Minibinder design against the serine-protein kinase RsbW

The binder covers a largely hydrophobic surface of RsbW, a serine-protein kinase from PVC group bacteria, where a helix lies alongside a strand. The starting design has 63 residues and presents two helices joined by a loop. All structures here are predicted, and the binding outcomes are computed from them rather than measured.

Target sequence: MTTWKEADSVRFRIPGESRFLFLVRTVVTALARAAQLAEDEVDKIEIAVDEACTNVLDHAYRKTHPKPPIDLEIRVSDSQFIVDVIDRGSPFDFKAYVPPRFPDHWMEGQTRGVGLYLIKQCMDEISYDALPDKANRLRLIKNLSSRKRPVEAGAPLGAR

Starting binder, the first lead: MPSEREEFREEFEEVLEEFEEIIEQIAAMGESFEDKPALIRLLEESKRRFEREYEEEYRRRFG

A model of the two together, with the target as the first chain:
């Protein structure tokens, strides 16, 4: 019965500087709490979004100066919390992604694969798409229906 | 030509406008949020913190 309308989204833009990522974190965590996500899931979303934006600054915009802005859109529906991170930089070959092999991956100074690994550990789904106008979108999805009740009545409360 | 000082200020002002626009978008959302005033208050507090941090950084870089 509840229907999320297109007006139930927040869109904004930050300059391509890491010092402005706090705005992203503030909005994302505030909306995740408003969507009734548990604090540990809010923390995971914050980590994933922060890492996604850092990947844009450090990789998609590596050779671009001044760095272009980052566009963000956050949508909340009955079933999903969705964050889109949009850049206009060099596309990432998402299909060629190989998970890192710790610690060798870190010893080689490679950080790009580590960031995507963290994002995948924090979110339920991710996708990466080319958009019109040479834009790229990394979409991060957290399912709400599987998170409405993190602790069930009468269920064991073991290590969760 | 904009100076480094002017570019730093322009970026700050751009983010301030984004804070206000985000607050307006949230205010325009439907009645799905019981704690909308608390959310808006949190964002306004974050904006004030950003303003203070900008002023401190401005003094440190250009002061």
């Amino acid at each position: 019965m509840t229907t999320w309308k297109e007006a139930d989204s927040v869109r904004f833009r930050i300059p391509g500087e890491s010092r402005f990522l706090f705005l992203v974190r503030t909005v994302v965590t505030a909306l995740a709490r408003a969507a009734q996500l548990a604090e540990d899931e809010v923390d995971k979303i914050e980590i994933a979004v922060d890492e996604a934006c850092t990947n844009v600054l450090d990789h998609a915009y590596r050779k671009t100066h001044p760095k272009p802005p980052i566009d963000l859109e956050i949508r909340v529906s009955d079933s999903q919390f969705i964050v889109d991170v949009i850049d206009r930089g060099s596309p990432f070959d998402f299909k060629a992604y190989v998970p890192p092999r710790f610690p060798d991956h870190w010893m080689e100074g490679q950080t790009r694969g580590v960031g995507l690994y963290l994002i995948k550990q924090c979110m339920d789904e991710i996708s990466y798409d080319a958009l019109p106008d040479k834009a790229n979108r990394l979409r991060l999805i957290k399912n709400l229906s599987s998170r409405k009740r993190p602790v069930e009545a009468g269920a064991p409360l073991g290590a969760r | 030509m904009p100076s480094e000082r002017e570019e730093f200020r322009e970026e700050f002002e751009e983010v301030l406008e984004e804070f206000e626009e985000i607050i307006e978008q949230i205010a325009a959302m439907g009645e799905s949020f019981e704690d909308k005033p608390a959310l808006i208050r949190l964002l306004e507090e974050s904006k004030r913190r950003f303003e203070r941090e900008y002023e401190e950084e401005y003094r440190r870089r250009f002061g």

Step 1 combines binder mutations Phe8→Trp and Glu18→Arg, which are predicted to compromise affinity. In the current lead, Phe8 rests on target Arg19, while Glu18 lies against target Arg13 and hydrogen-bonds to its backbone. Facing arginines may repel, but the variant has no reliable pose to confirm this.

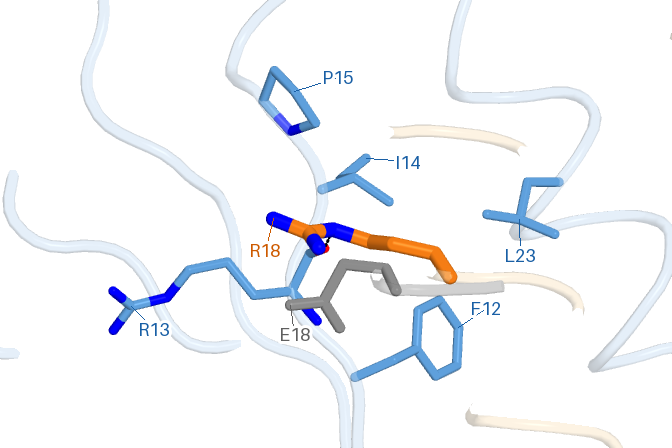
Glu18→Arg near target Phe12 and Arg13, with the old side chain gray, the new one orange and target residues blue. Each close-up shows one of several predicted models, with close polar atoms joined by dashes; the text counts only contacts that most of the models share.

Once step 2 puts Phe19→Trp and Gln25→Trp in the sequence, affinity is expected to be lower. Binder Phe19 normally meets target Phe22 and Leu23, and binder Gln25 touches target Val10 and hydrogen-bonds to the backbone of target Arg11. Tryptophan may be too bulky at either site, though its placement is uncertain.

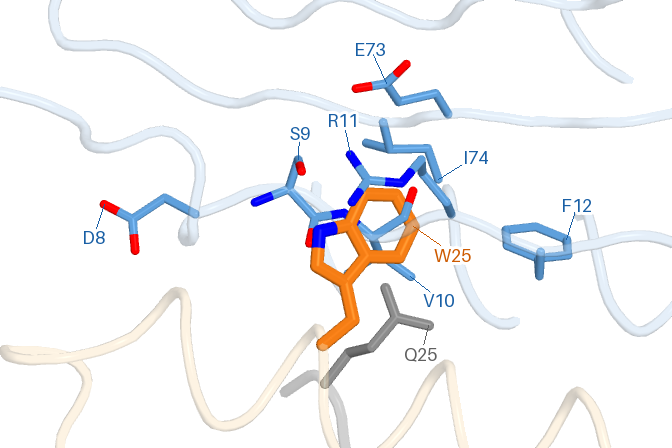
Gln25→Trp, overlaid on the earlier pose, near target Val10 and Arg11.

For step 3, Glu14→Tyr with Glu18→Asp, the prediction is weakened binding relative to the current lead. Binder Glu14 only grazes target Pro15. The shorter aspartate might miss the backbone of target Arg13, but the new contacts are unresolved and either mutation could be responsible.

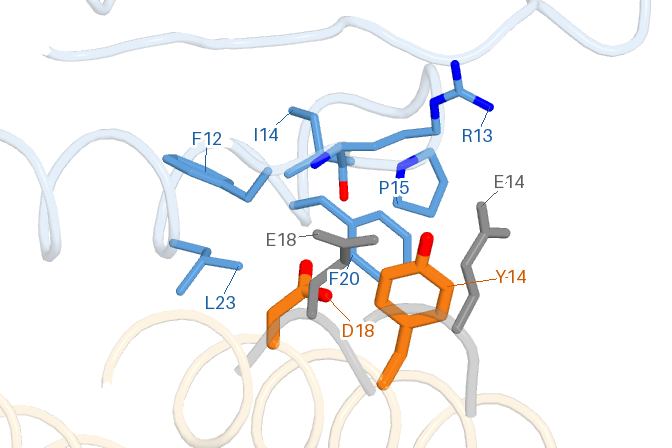
Glu18→Asp and Glu14→Tyr near target Arg13 and Pro15.

With Glu11→Arg, Glu14→Tyr, Glu18→Leu and Ile26→Val in place in step 4, modelled binding is weaker than for the current lead. No dependable pose emerges. The mutations remove both the acid that pairs with target Arg19 and the one that hydrogen-bonds to target Arg13, either of which could matter.

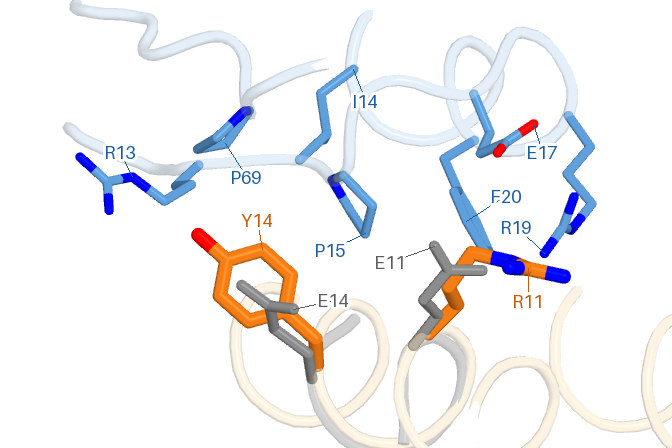
Glu11→Arg and Glu14→Tyr, overlaid on the earlier pose, near target Pro15, Glu17 and Arg19.

In step 5, Met29→Leu compromises predicted affinity. This methionine in the binder's loop lies against target Asp8. Branched leucine may fit less easily than a flexible, unbranched chain, although the variant cannot be placed with confidence.

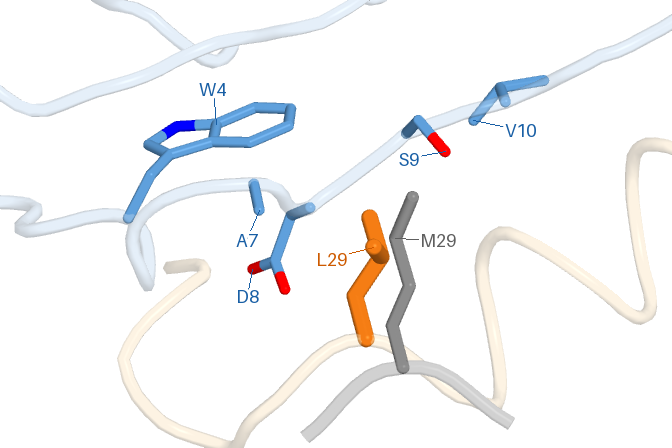
Met29→Leu near target Ala7 and Asp8.

Once step 6 introduces Glu18→Lys, Phe19→Tyr, Leu39→Ile and Phe50→Ile, computed affinity is lower. In the current lead's second helix, Leu39 touches target Ala30 and Phe50 meets target Phe20 and Phe22. Disturbed hydrophobic packing or a positive charge beside target Arg13 could contribute, but the bound arrangement is unclear.

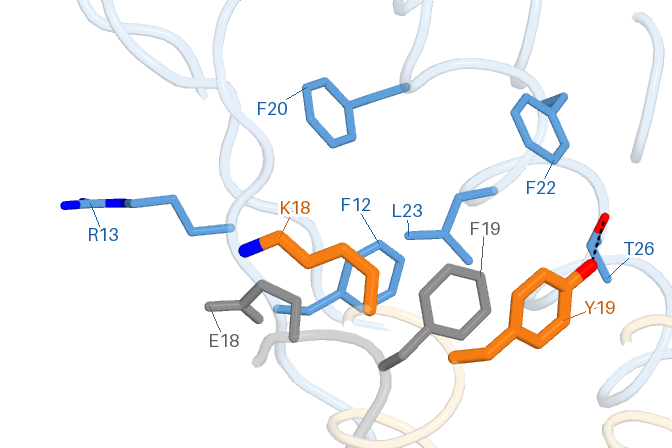
Glu18→Lys and Phe19→Tyr near target Arg13, Phe22 and Leu23.

For step 7, Glu14→Lys, the prediction is essentially unchanged binding. Glutamate brushes target Pro15 and lysine finds no steady partner, suggesting that charge matters little here. The starting design remains the current lead.

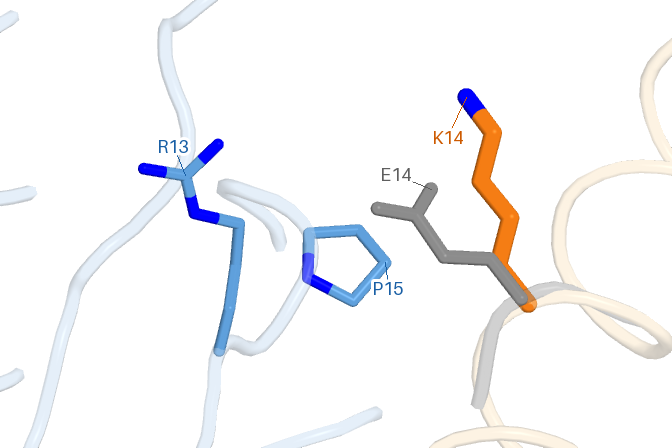
Glu14→Lys near target Arg13 and Pro15.

With Phe8→Trp, Ile22→Phe, Gln25→Tyr and Ser32→Ile in step 8, predicted binding is weaker. Binder Ile22 nestles among target Val10, Phe12, Leu23 and Val27, between strand and helix. A ring might crowd that space, but without a trustworthy pose no single mutation can be blamed.

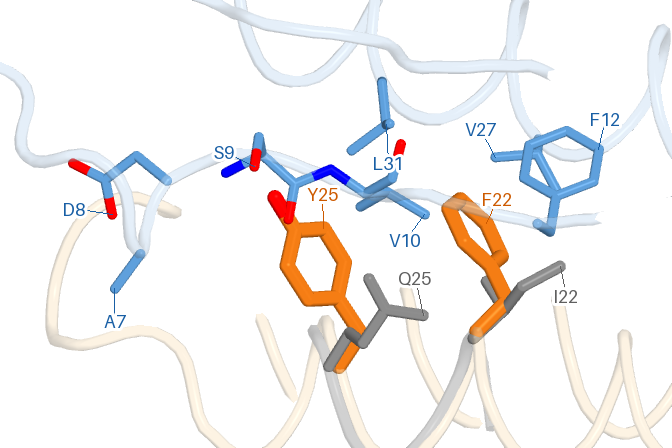
Ile22→Phe and Gln25→Tyr, overlaid on the earlier pose, near target Val10, Phe12 and Val27.

Step 9's Glu14→Ser and Val15→Ala mutations reduce modelled affinity. Binder Val15 covers target Pro15 and Phe20, and alanine may be too small to do so. The variant's own contacts are uncertain.

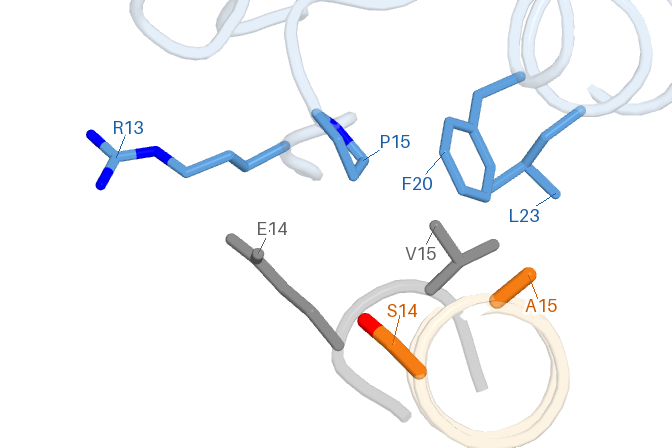
Val15→Ala and Glu14→Ser near target Pro15 and Phe20.

Once step 10 introduces Ser32→Val, affinity is predicted to be far higher. Serine in the binder's loop touches target Trp4, whereas valine settles against target Asp8 and Val76. Binder Leu39 also gains contact with target Ala34, and binder Leu43 with target Ala30. The small hydrophobic side chain plausibly anchors the loop and helps seat the second helix. This variant becomes the current lead.

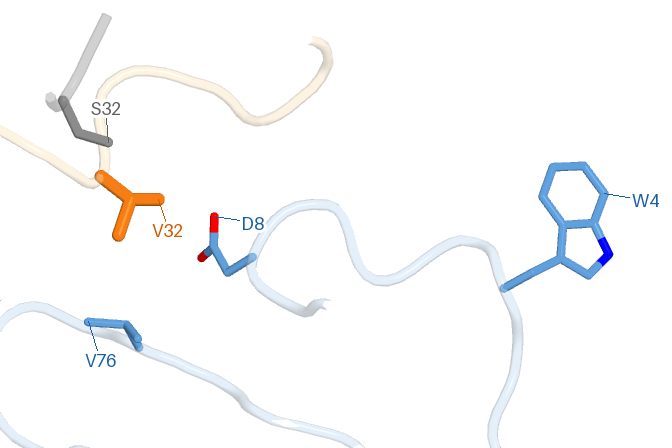
Ser32→Val near target Trp4, Asp8 and Val76.

For step 11, Val15→Ile with Glu34→Arg, computed binding is about level with the current lead. Isoleucine keeps valine's contact with target Phe20 and adds target Pro15. Arginine hydrogen-bonds to target Gln36, which glutamate hardly reaches. The extra contacts bring no evident benefit, and the variant is set aside.

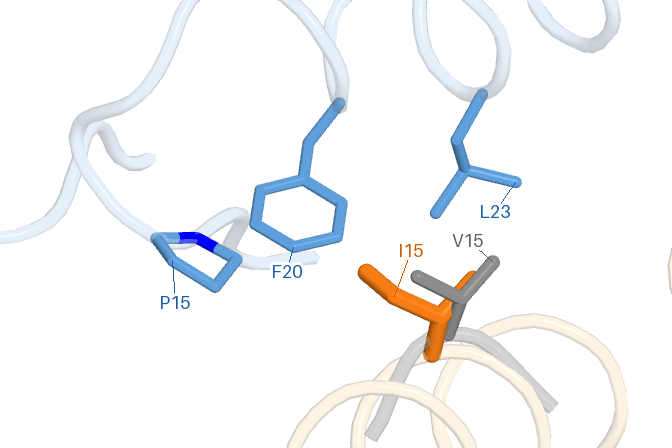
Val15→Ile near target Pro15, Phe20 and Leu23.

With Val15→Ile, Leu16→Val, Ile26→Val and Ser46→Ala in step 12, predicted binding is stronger than for the current lead. Binder Ile15 reaches target Leu23 as well as Phe20, while Val26 loosens the packing against target Val10 and Leu31. Both before and after, binder position 16 has no stable target partner and position 46 only skims target Thr26. Binder Leu43 loses target Ala30.

These contacts do not readily explain the gain, particularly since Ile15 brings no clear advantage in step 11. Alanine's preference for helices might help. All four mutations carry forward.

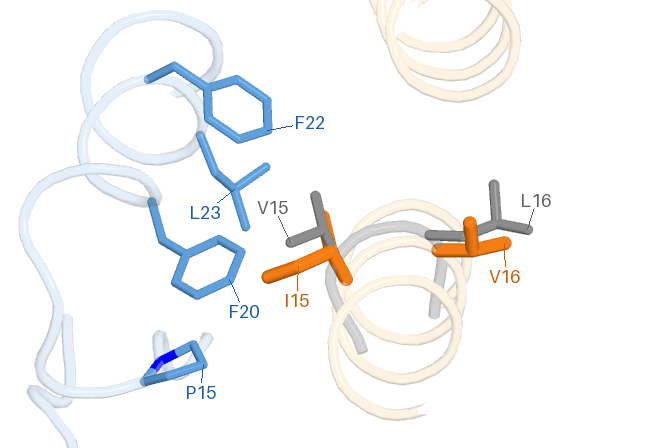
Val15→Ile and Leu16→Val near target Phe20 and Leu23.

Step 13's Ile15→Lys, Phe19→Arg, Glu31→Lys and Arg61→Met mutations severely compromise predicted affinity. Binder Ile15 and Phe19 together cover target Phe20, Phe22 and Leu23, while the other two positions lack steady contacts. Burying charges on that hydrophobic patch is a likely cost, although no reliable pose shows it.

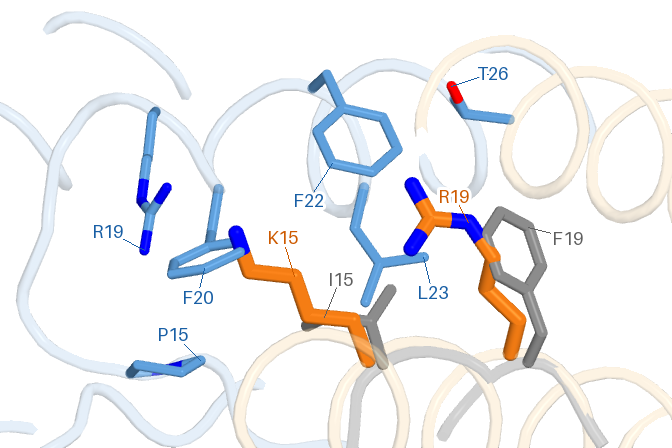
Ile15→Lys and Phe19→Arg, overlaid on the earlier pose, near target Phe20, Phe22 and Leu23.

Once step 14 introduces Glu18→Ala, Phe19→Leu, Val26→Met and Glu31→Gln, expected affinity is much lower. Alanine's side chain cannot hydrogen-bond to target Arg13, and leucine offers no ring to target Phe22 and Leu23. Both losses are plausible causes, but the new geometry is undetermined.

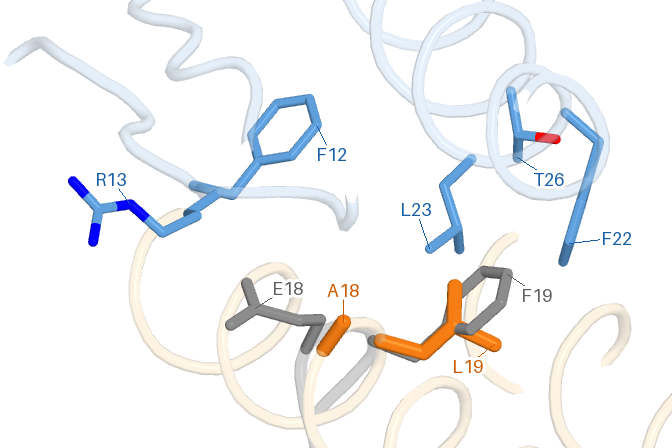
Phe19→Leu and Glu18→Ala near target Arg13, Phe22 and Leu23.

For step 15, Glu14→His with Leu42→Glu, the prediction is improved binding. Histidine turns a glancing touch on target Pro15 into packing and hydrogen-bonds to the backbone of target Arg13. Where binder Leu42 scarcely meets target Ala30, glutamate lies against it and forms a salt bridge with target Arg33. Binder Glu18 also gains contact with target Phe12. Either new polar pairing could account for the improvement, and both mutations join the current lead.

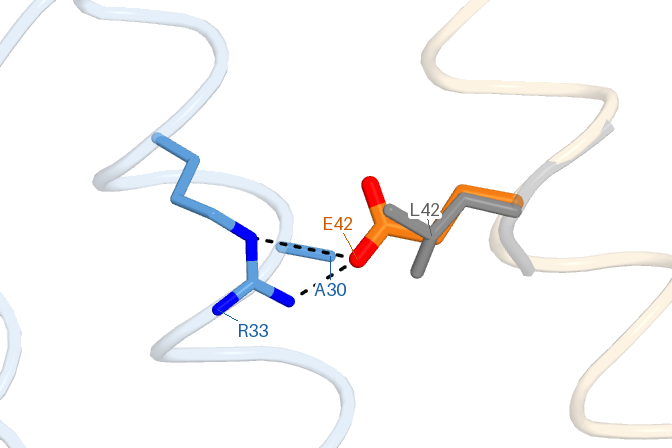
Leu42→Glu near target Ala30 and Arg33.

With Glu34→Arg alone in step 16, modelled binding is about the same as for the current lead. Like glutamate, arginine just brushes target Gln36, and it also grazes target Ala34. Binder Leu43 regains target Ala30, while binder Glu18 loses its contacts with target Phe12 and Arg13, including the hydrogen bond. The mutation is not kept.

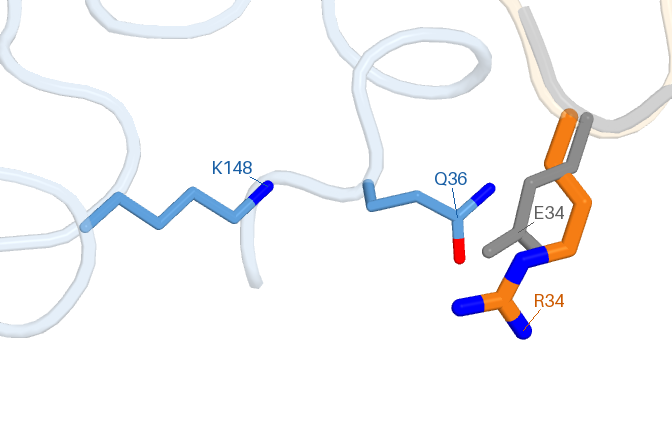
Glu34→Arg near target Gln36 and Lys148.

The best design comes from step 15 and carries Glu14→His, Val15→Ile, Leu16→Val, Ile26→Val, Ser32→Val, Leu42→Glu and Ser46→Ala. Its interface is modelled with confidence, and its predicted binding is far better than at the start.

Final binder: MPSEREEFREEFEHIVEEFEEIIEQVAAMGEVFEDKPALIRELEEAKRRFEREYEEEYRRRFG

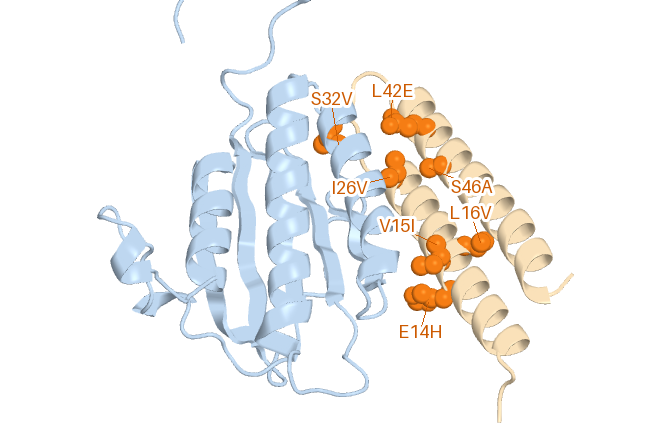
The final complex, with the target pale blue, the binder pale orange and side chains that differ from the start as orange spheres.

The predictions favor a hydrophobic center on the binder's first helix: Ile15 against target Phe20, aromatic Phe19 against target Phe22 and Leu23, and Ile22 among target Val10, Phe12 and Val27. In the binder's loop, they favor flexible Met29 beside target Asp8 and a small hydrophobic residue at 32 facing target Val76, valine there being the clearest single gain. Binder Phe33, Leu39 and Phe50 extend the nonpolar cover along the target helix.

Around this center, the favored design supplies polar partners. Binder Glu11 and Glu42 pair with target Arg19 and Arg33, while binder His14, Glu18 and Gln25 hydrogen-bond to the backbone of the target strand. The predictions argue against leucine at binder position 29. More tentatively, because these mutations come in groups, they discourage charge at 15 or 19, shrinking 15, aromatic bulk at 22 or 25, and replacing Glu11, Glu18 or Phe19.